# Shaping an antibody Fv against Cupin

The target was Cupin, from Alphaproteobacteria: MARVYQREDWARHPTRQSGEWEGGEANVTVILHDSVDAGAGPRLHTHPYPETFIIEAGRAVFTVGDEELEAGPGQILVVPANTPHKFRTLGPMKSIHIHANPKFDTRWLE

The starting Fv, with its heavy chain (HC) and light chain (LC) each numbered sequentially, was: VH: QVQLVQSGAEVKKPGASVKVSCKAFGYTFTDLPIHWVRQAPGQGLEWVGWINPKTGETNYAQKFQGRVTMTRDTSISTAYMELSRLRSDDTAVYYCARDDVKLGAFDIWGQGTMVTVSS VL: DIQMTQSPSSVSASVGDRVTIACRASESVIYVLNWYQQRPGKAPQLLIYAADNLHSGVPSRFSGSGSGTDFTLTINSLQPEDFATYYCQQGFWEHLTFGGGTKLEIK

Predicted complex (target, then binder):
């Protein structure tokens, strides 16, 4: 039987379209990213699973292993398991980040 | 034992600079970032910035950009924070803290260095 | 920068009481929210990391919960040594930030 999760029940940021959902049985965990500033982004880190970034609006520079690359609307970026990565926005950005895991598991490097 | 030991208290006049040291013991200094956090008397904690001891890369809170410089000397396992053009509202205890990146948190703190800025 | 709002700013309680302290982030920090205890005249000490993990040596009467923007620290059955100031801190975003602190005083 299908399960329906209402955005208002798990993504409750008062002024942004952002949120996080740990999918459990769905075997994915989802971040809705919504930021307005350039230079926004997390510290360098890894996950023991792949992470997929779907860019809906805006652009960011991603550090993935030893490479830097810019990604923007219409692109999907996949970071392999155990690969150091971070990103910094170049302006306002909306994206969907999918963790291939029932819950978050982050190992910080910075 | 793992510990961070900071230099002693400083009294400075407005417009001067201060340089606080933080020496690491009991672990490989270059493995983990060092953060600096200050606390004005009777106030909360305020993050100043961090340094990567291996590379020397730094990142500063916007409020301190242009006035703070963080450095390190890996041969003596010591991090430094220098704050210039001091003002009376820079009076605070300055802590260094180790970022245990596996935890994503500050697991070891120095004892603090009181910096007093008075005319 | 991400603003971290703690409430209450102070609380009076008795030994044996249960106390909860709230921390709210202006942006999602996912679960990367740490709690520190600071006793008078001492440096802060790590209490909880990643929202709900007790740091080594921290008594089980402390617990953390929450995700996204809303987090709580709970102290069950207060002990005399728990009267201190508690700070939350987000570690997700590039510029780390602390909450304003909650002072826990003996009633």
């Amino acid at each position: 039987m299908a399960r329906v999760y209402q955005r208002e029940d798990w993504a409750r940021h008062p002024t942004r379209q952002s949120g996080e959902w740990e999918g459990g049985e769905a075997n994915v965990t989802v971040i809705l990213h919504d930021s307005v500033d350039a230079g926004a982004g997390p510290r360098l880190h890894t996950h023991p699973y792949p992470e997929t970034f779907i860019i809906e609006a805006g652009r960011a520079v991603f550090t993935v292993g030893d490479e830097e690359l810019e990604a923007g609307p219409g692109q999907i970026l996949v970071v392999p398991a155990n690969t150091p990565h971070k990103f910094r926005t170049l302006g306002p950005m909306k994206s969907i980040h999918i963790h291939a895991n029932p819950k978050f598991d982050t190992r910080w490097l910075e | 034992q793992v510990q961070l030991v900071q230099s002693g208290a400083e009294v400075k006049k407005p417009g001067a600079s201060v340089k606080v040291s933080c020496k690491a013991f009991g672990y490989t200094f270059t493995d983990l970032p060092i953060h600096w956090v200050r606390q004005a008397p009777g106030q909360g904690l305020e993050w100043v910035g961090w340094i990567n001891p291996k590379t020397g890369e730094t990142n500063y809170a916007q409020k301190f950009q242009g006035r703070v410089t963080m450095t390190r000397d890996t041969s003596i396992s010591t991090a430094y924070m220098e704050l210039s053009r001091l003002r009376s509202d820079d009076t605070a205890v300055y802590y260094c803290a180790r970022d245990d990146v596996k935890l994503g948190a500050f697991d070891i703190w120095g004892q603090g260095t009181m910096v007093t800025v008075s005319s | 920068d991400i603003q971290m709002t703690q409430s209450p700013s102070s609380v009076s309680a008795s030994v044996g009481d249960r106390v909860t302290i709230a921390c709210r982030a202006s942006e999602s920090v996912i679960y990367v929210l740490n709690w520190y205890q600071q006793r008078p005249g001492k440096a802060p000490q790590l209490l909880i990391y990643a929202a709900d993990n007790l740091h080594s040596g921290v008594p089980s009467r402390f617990s953390g919960s929450g995700s996204g923007t809303d987090f709580t620290l709970t102290i069950n059955s207060l002990q005399p040594e728990d009267f201190a100031t508690y700070y939350c801190q987000q570690g997700f975003w590039e510029h780390l930030t602390f909450g304003g602190g909650t002072k826990l005083e003996i009633k």

All structures and changes in binding described here were computed, and none was measured.

## The light-chain loops and HC CDR-H3

The first candidate was LC Ile30Trp, in CDR-L1, where the isoleucine rested against target Glu20, Ile31 and Phe104. In the prediction, the mutation appeared to compromise binding, and the starting design was retained. The model could not place the variant reliably. A bulky indole probably did not fit a patch that suited a smaller aliphatic side chain.

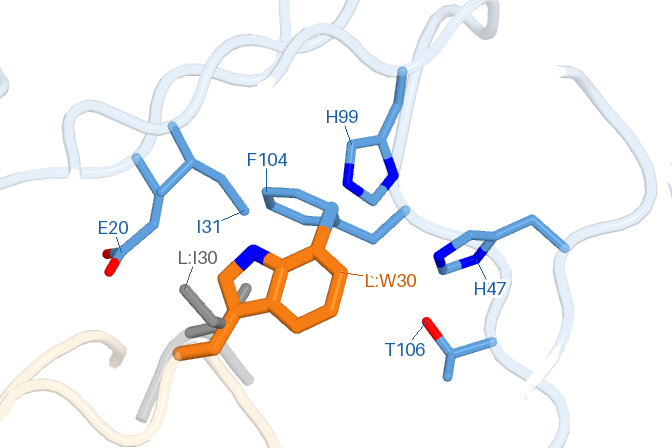
LC Ile30Trp, with the old side chain in gray, the new one in orange and target residues, including Glu20, Ile31 and Phe104, in blue. Throughout, dashed lines are the polar contacts of just the one model drawn; only those that persist from model to model count as bonds in the text.

LC Glu27Asp shortened a CDR-L1 side chain that formed a salt bridge with target Arg16. Per the model, it probably did not alter affinity, and it was not kept. Aspartate made the same bridge, suggesting that either acid could reach the arginine. Elsewhere, HC Val101 lost contact with target Leu109.

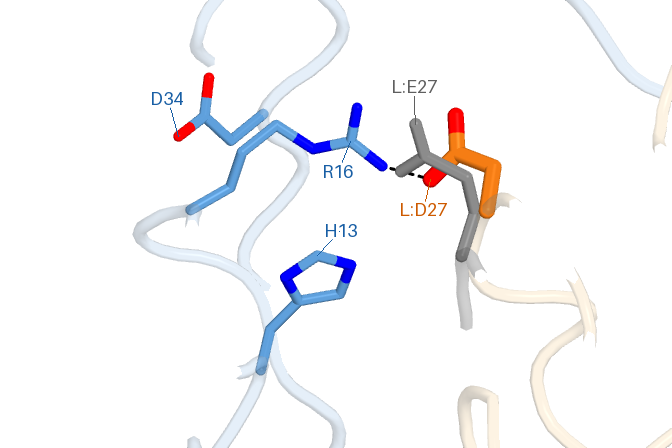
LC Glu27Asp with target His13, Arg16 and Asp34.

LC Gly91Trp added a large side chain in CDR-L3, where the glycine's backbone hydrogen-bonded to target Arg43. The computed verdict for binding was impairment, so glycine stayed. No dependable bound structure emerged, but tryptophan may have crowded the loop's close approach to the arginine.

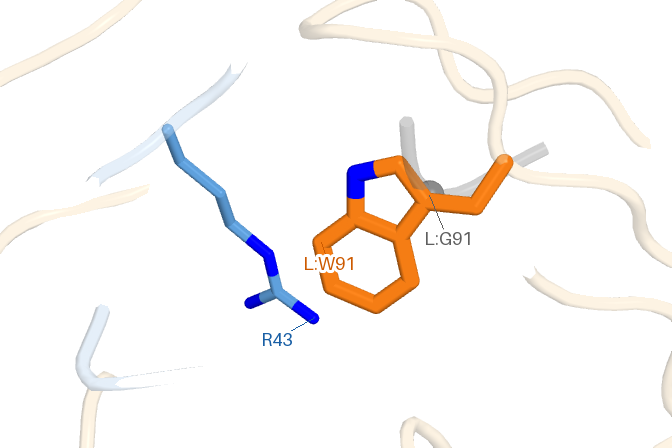
LC Gly91Trp with target Arg43.

HC Gly104Asp put an acid in CDR-H3, at a glycine that only grazed target Arg43 and Trp108. I judged it a predicted loser for binding and the starting design stood. The variant's placement was uncertain. An acid near an arginine can look attractive, but the cost of stripping water from it may have outweighed any pairing.

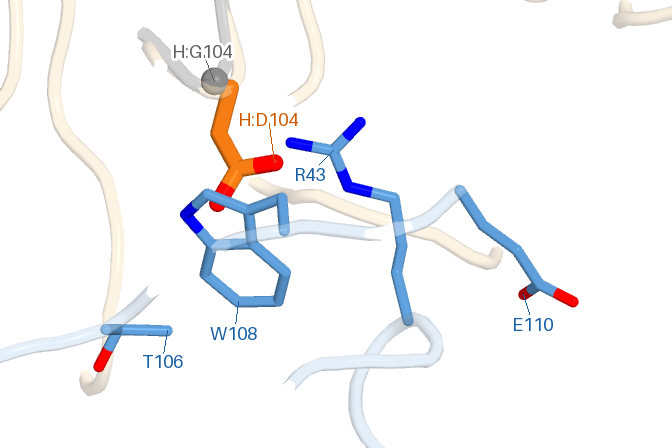
HC Gly104Asp, laid onto the earlier design's pose, with target Arg43, Thr106, Trp108 and Glu110.

LC Trp93Val removed a CDR-L3 ring that lay against target His33, Ala40 and Gly41. The change hurt predicted binding and was dropped. The model found no convincing docking arrangement. Small residues such as alanine and glycine leave backbone exposed, and a broad, flat ring probably covered that surface in a way valine could not.

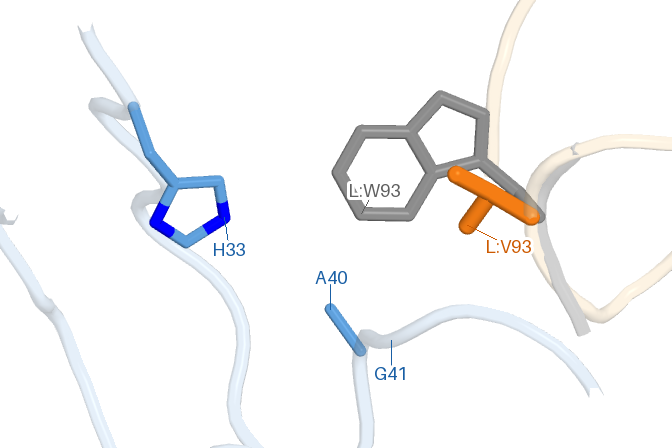
LC Trp93Val with target His33, Ala40 and Gly41.

## Around target Trp108

HC Val101Leu lengthened a CDR-H3 residue that contacted target Trp108, Leu109 and Glu110 and shared a backbone hydrogen bond with that tryptophan. This binder was predicted to outbind the start and became the best design so far. Leucine touched the same residues, though the hydrogen bond was gone. Its longer reach may have improved the hydrophobic fit enough to compensate.

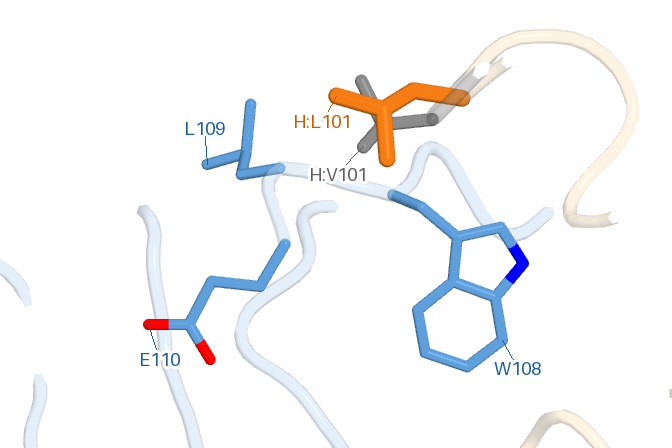
HC Val101Leu with target Trp108, Leu109 and Glu110.

On that background, HC Gly104Leu placed a hydrophobic side chain where glycine had skimmed target Arg43 and Trp108. In the computation, it appeared to compromise binding and was discarded. Leucine pressed against both residues, and LC Glu94 gained a salt bridge with target Lys86 while nearing the like-charged target Glu110. However, LC Ile30, Tyr31 and Val32 lost their respective contacts with target Ile31, Thr106 and Trp108. The added bulk may have shifted the target against CDR-L1.

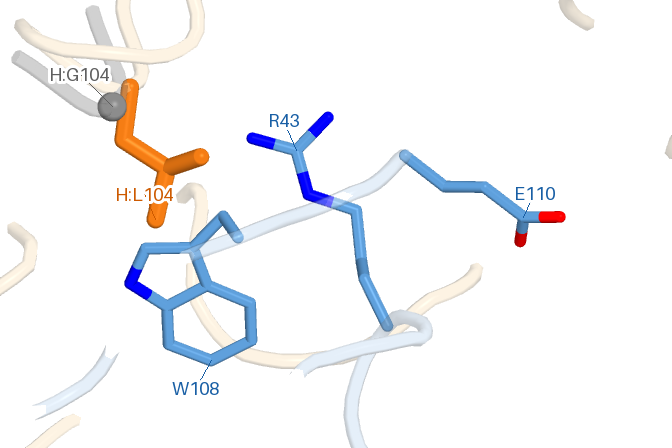
HC Gly104Leu with target Arg43, Trp108 and Glu110.

HC Gly104Pro replaced the same glycine, at the edge of target Arg43 and Trp108, with a compact ring. Per the model, it probably boosted affinity, and it was carried forward. Proline settled against target Trp108 and plausibly stiffened the loop without aspartate's charge or leucine's bulk. The light-chain contacts with target Ile31 and Thr106 disappeared here too, so those losses alone could not explain the leucine result.

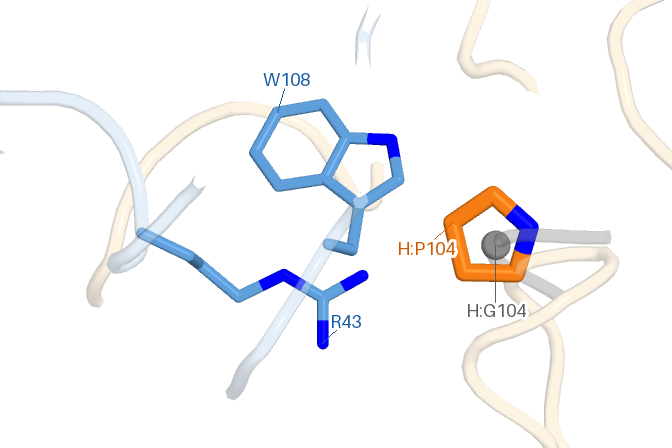
HC Gly104Pro with target Arg43 and Trp108.

The next candidate was HC Pro104Ser + HC Ala105Ser + LC Phe92Leu. The proline touched target Trp108, the alanine had no consistent partner, and the phenylalanine lay against target Pro42 and Trp108 while bonding to the backbone of target Arg43. The predicted verdict was severe impairment, and the set was rejected. No trustworthy complex was obtained. Losing rings around target Trp108 was a plausible cause, but no single mutation could be blamed.

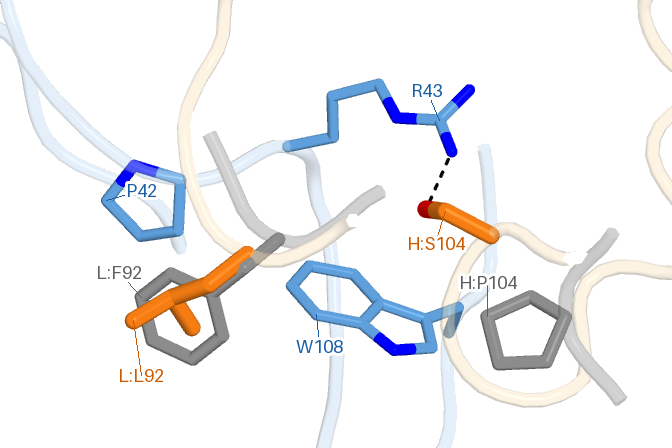
LC Phe92Leu and HC Pro104Ser with target Pro42, Arg43 and Trp108.

## Around target Arg43

HC Asp99Leu replaced the CDR-H3 acid that formed a salt bridge with target Arg43. On the prediction, I called it a loser by a wide margin, and aspartate remained. The model could not settle on a binding mode. Leucine probably left the arginine's charge unpaired beside a nonpolar group.

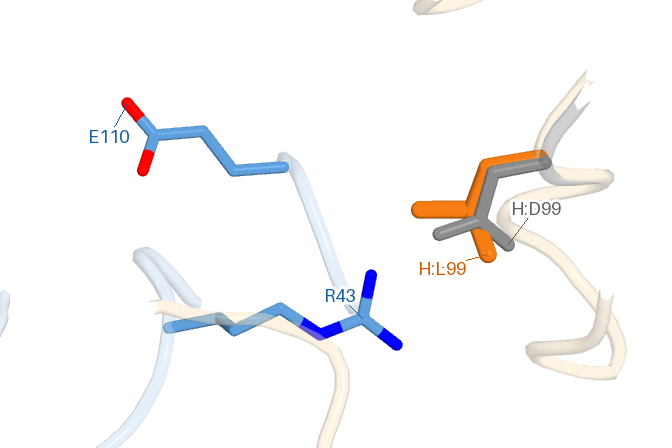
HC Asp99Leu, laid onto the earlier design's pose, with target Arg43 and Glu110.

LC Leu96Trp enlarged a CDR-L3 residue that leaned on target Arg43. The change was neutral for modelled binding and was not adopted. Tryptophan also contacted the arginine, but the salt bridge from HC Asp99 disappeared. An aromatic face can interact favorably with a positive charge, which may have offset the loss.

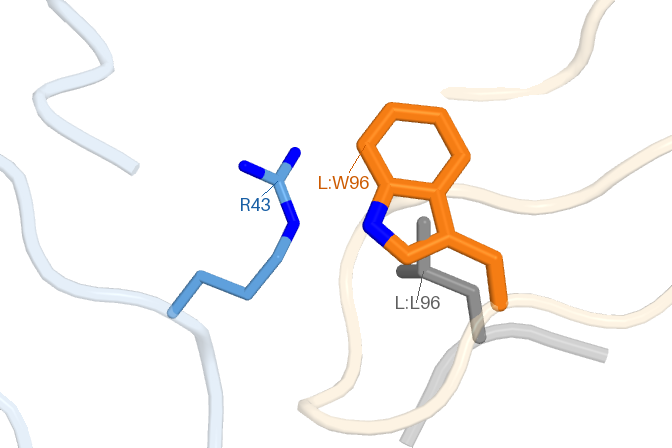
LC Leu96Trp with target Arg43.

HC His35Trp altered a CDR-H1 residue in marginal contact with target Arg43. This binder was predicted to underperform the best design so far and was set aside. Tryptophan only brushed target Arg43 and Glu110, while LC Trp93 lost contact with target His33. The larger ring seemed to disturb the fit while adding little.

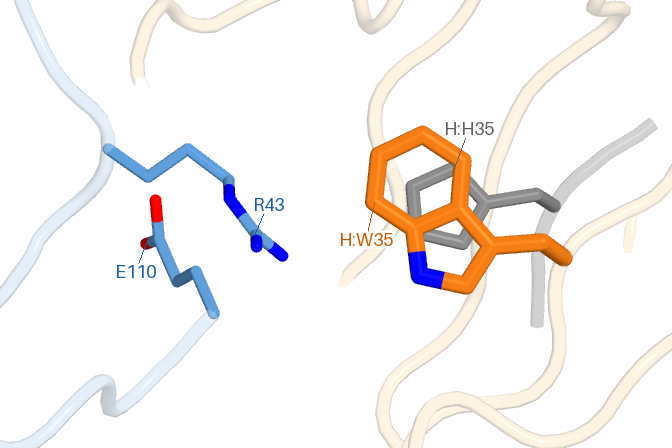
HC His35Trp with target Arg43 and Glu110.

HC Asp99Arg reversed the charge of the residue paired with target Arg43. In the model, it appeared to compromise binding, so aspartate again stayed. The new arginine contacted target Glu110 and hydrogen-bonded to its backbone, but also sat near target Arg43, which traded a backbone hydrogen bond from LC Gly91 for one from LC Glu94. Repulsion probably outweighed the gains. Together with the leucine variant, this pointed to a preference for negative charge here.

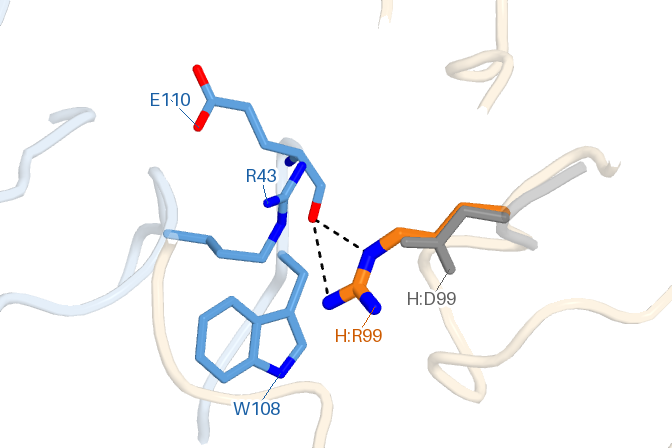
HC Asp99Arg with target Arg43, Trp108 and Glu110.

## Target Glu110 and the light-chain loops

HC Pro33Arg introduced a positive charge in CDR-H1, where proline scarcely reached target Glu110. Per the model, it probably lowered affinity, and it was not kept. Arginine did form a salt bridge with that glutamate. Contacts also appeared elsewhere, but HC Trp50, LC Ser26 and LC Leu96 lost theirs with target Glu110, Arg16 and Arg43, respectively. The rearrangement, or the loss of proline's rigidity, may have cost more than the bridge returned.

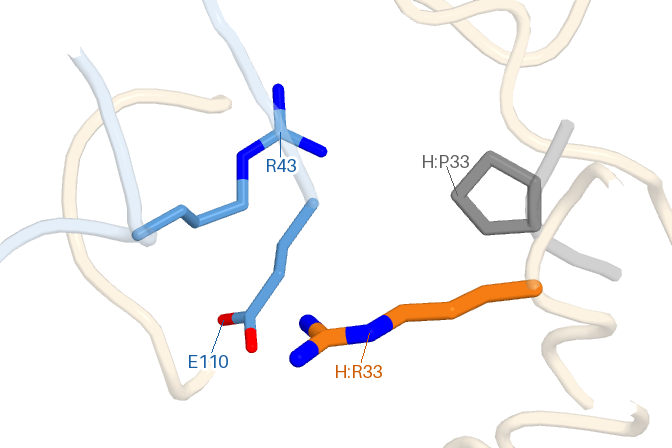
HC Pro33Arg with target Arg43 and Glu110.

HC Glu57Lys reversed a negative charge in CDR-H2 that lay near target Glu110. The computed verdict was improvement, making this the best design so far. Lysine formed a salt bridge with the glutamate, and HC Pro104 gained contact with target Arg43. Turning repulsion into attraction was the likely benefit, even though the lysine sat near the positively charged target Lys86.

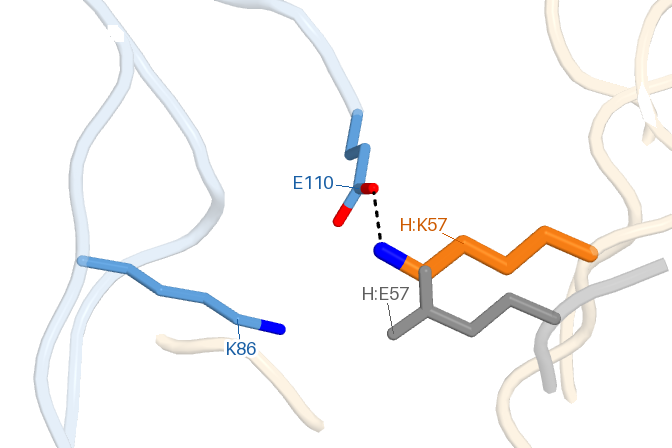
HC Glu57Lys with target Lys86 and Glu110.

LC Ser28Gly + LC Gly91Ala + LC Phe92Tyr changed CDR-L1 and CDR-L3 together. The serine hydrogen-bonded to target Glu20, the glycine and phenylalanine held target Arg43 through their backbones, and the phenyl ring met target Pro42 and Trp108. This binder was predicted to outbind the best design so far and replaced it.

LC Ala91 and Tyr92 preserved the earlier contacts, whereas LC Gly28 only skirted target His13 and Glu20. Framework residue LC Thr69 reached target Pro14, and HC Lys57 nestled against target Glu110. Meanwhile, LC Glu27 lost its bridge to target Arg16, and HC Pro104 parted from target Arg43. The contacts did not clearly explain the gain, and no mutation could be credited alone.

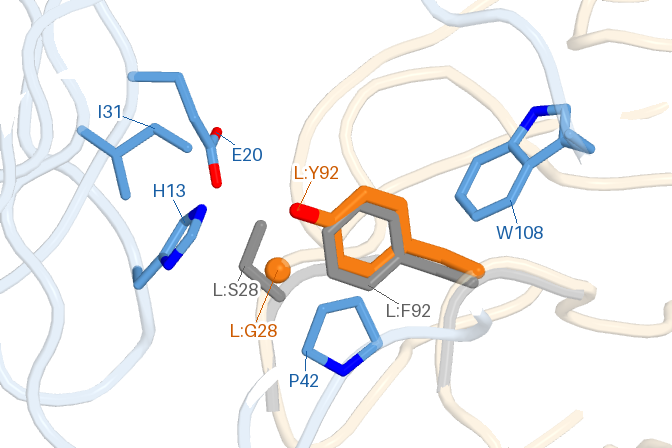
LC Phe92Tyr and LC Ser28Gly with target His13, Glu20, Ile31, Pro42 and Trp108.

HC Pro33His again replaced the proline at the fringe of target Glu110. I counted it a loser for predicted binding, and proline was retained. Histidine made fuller contact with the glutamate, but HC Lys57 no longer lay snugly against it. LC Thr69 left target His13 and Pro14, although LC Ser26 and Glu27 regained bonds to target His13 and Arg16. As with arginine, a larger residue here seemed to unsettle existing contacts.

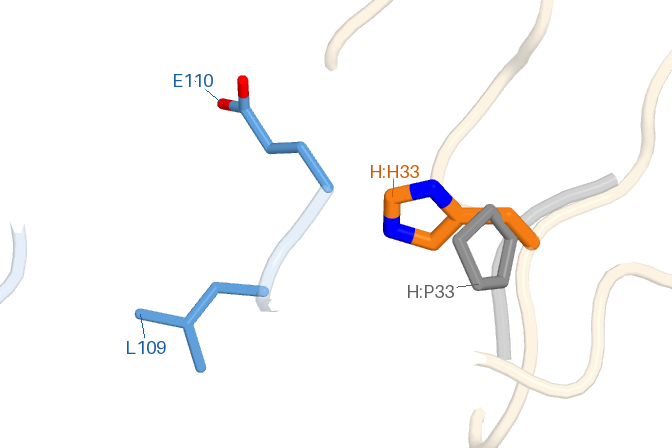
HC Pro33His with target Leu109 and Glu110.

LC Tyr31Val shrank a CDR-L1 residue that rested on target Phe104. The change hurt computed binding and was dropped. Valine made only glancing contact with target Glu20. Elsewhere, LC Thr69 lost target Pro14, and LC Ser26 gained a backbone hydrogen bond to target Arg16. Valine was probably too short to replace the contact between aromatic rings.

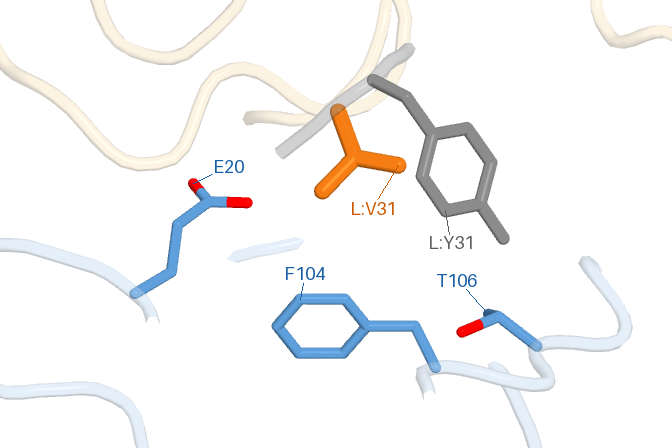
LC Tyr31Val with target Glu20, Phe104 and Thr106.

## The whole interface

The best design overall carried HC Glu57Lys + HC Val101Leu + HC Gly104Pro + LC Ser28Gly + LC Gly91Ala + LC Phe92Tyr. It was predicted to bind far better than the start, and its interface was modelled with confidence.

Its sequence was: VH: QVQLVQSGAEVKKPGASVKVSCKAFGYTFTDLPIHWVRQAPGQGLEWVGWINPKTGKTNYAQKFQGRVTMTRDTSISTAYMELSRLRSDDTAVYYCARDDLKLPAFDIWGQGTMVTVSS VL: DIQMTQSPSSVSASVGDRVTIACRASEGVIYVLNWYQQRPGKAPQLLIYAADNLHSGVPSRFSGSGSGTDFTLTINSLQPEDFATYYCQQAYWEHLTFGGGTKLEIK

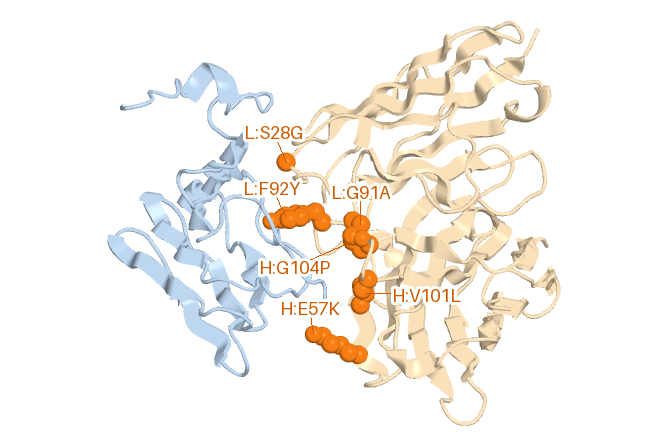
The whole final complex, with the target in pale blue, the binder in pale orange and side chains that differ from the start as orange spheres.

The predictions favored a binder that complemented the target's charges, with an acid at HC 99 for target Arg43 and a lysine at HC 57 for target Glu110, which HC Trp50 also contacted. Around target Trp108, they favored leucine at HC 101 and compact, rigid proline at HC 104. Every improved design also kept an aromatic ring at LC 92 and a small residue at LC 91, whose backbones held target Arg43. LC Trp93 covered target His33 and the stretch from Ala40 to Pro42, while aliphatic LC Ile30 and aromatic LC Tyr31 met target Phe104.

The predictions disfavored tryptophan at LC 30, LC 91 or HC 35, valine in place of the rings at LC 31 or LC 93, and aspartate or leucine at HC 104. They also argued against replacing HC Asp99 or HC Pro33. A new contact, even a salt bridge, did not guarantee better predicted binding, and had to be weighed against what shifted across the rest of the interface.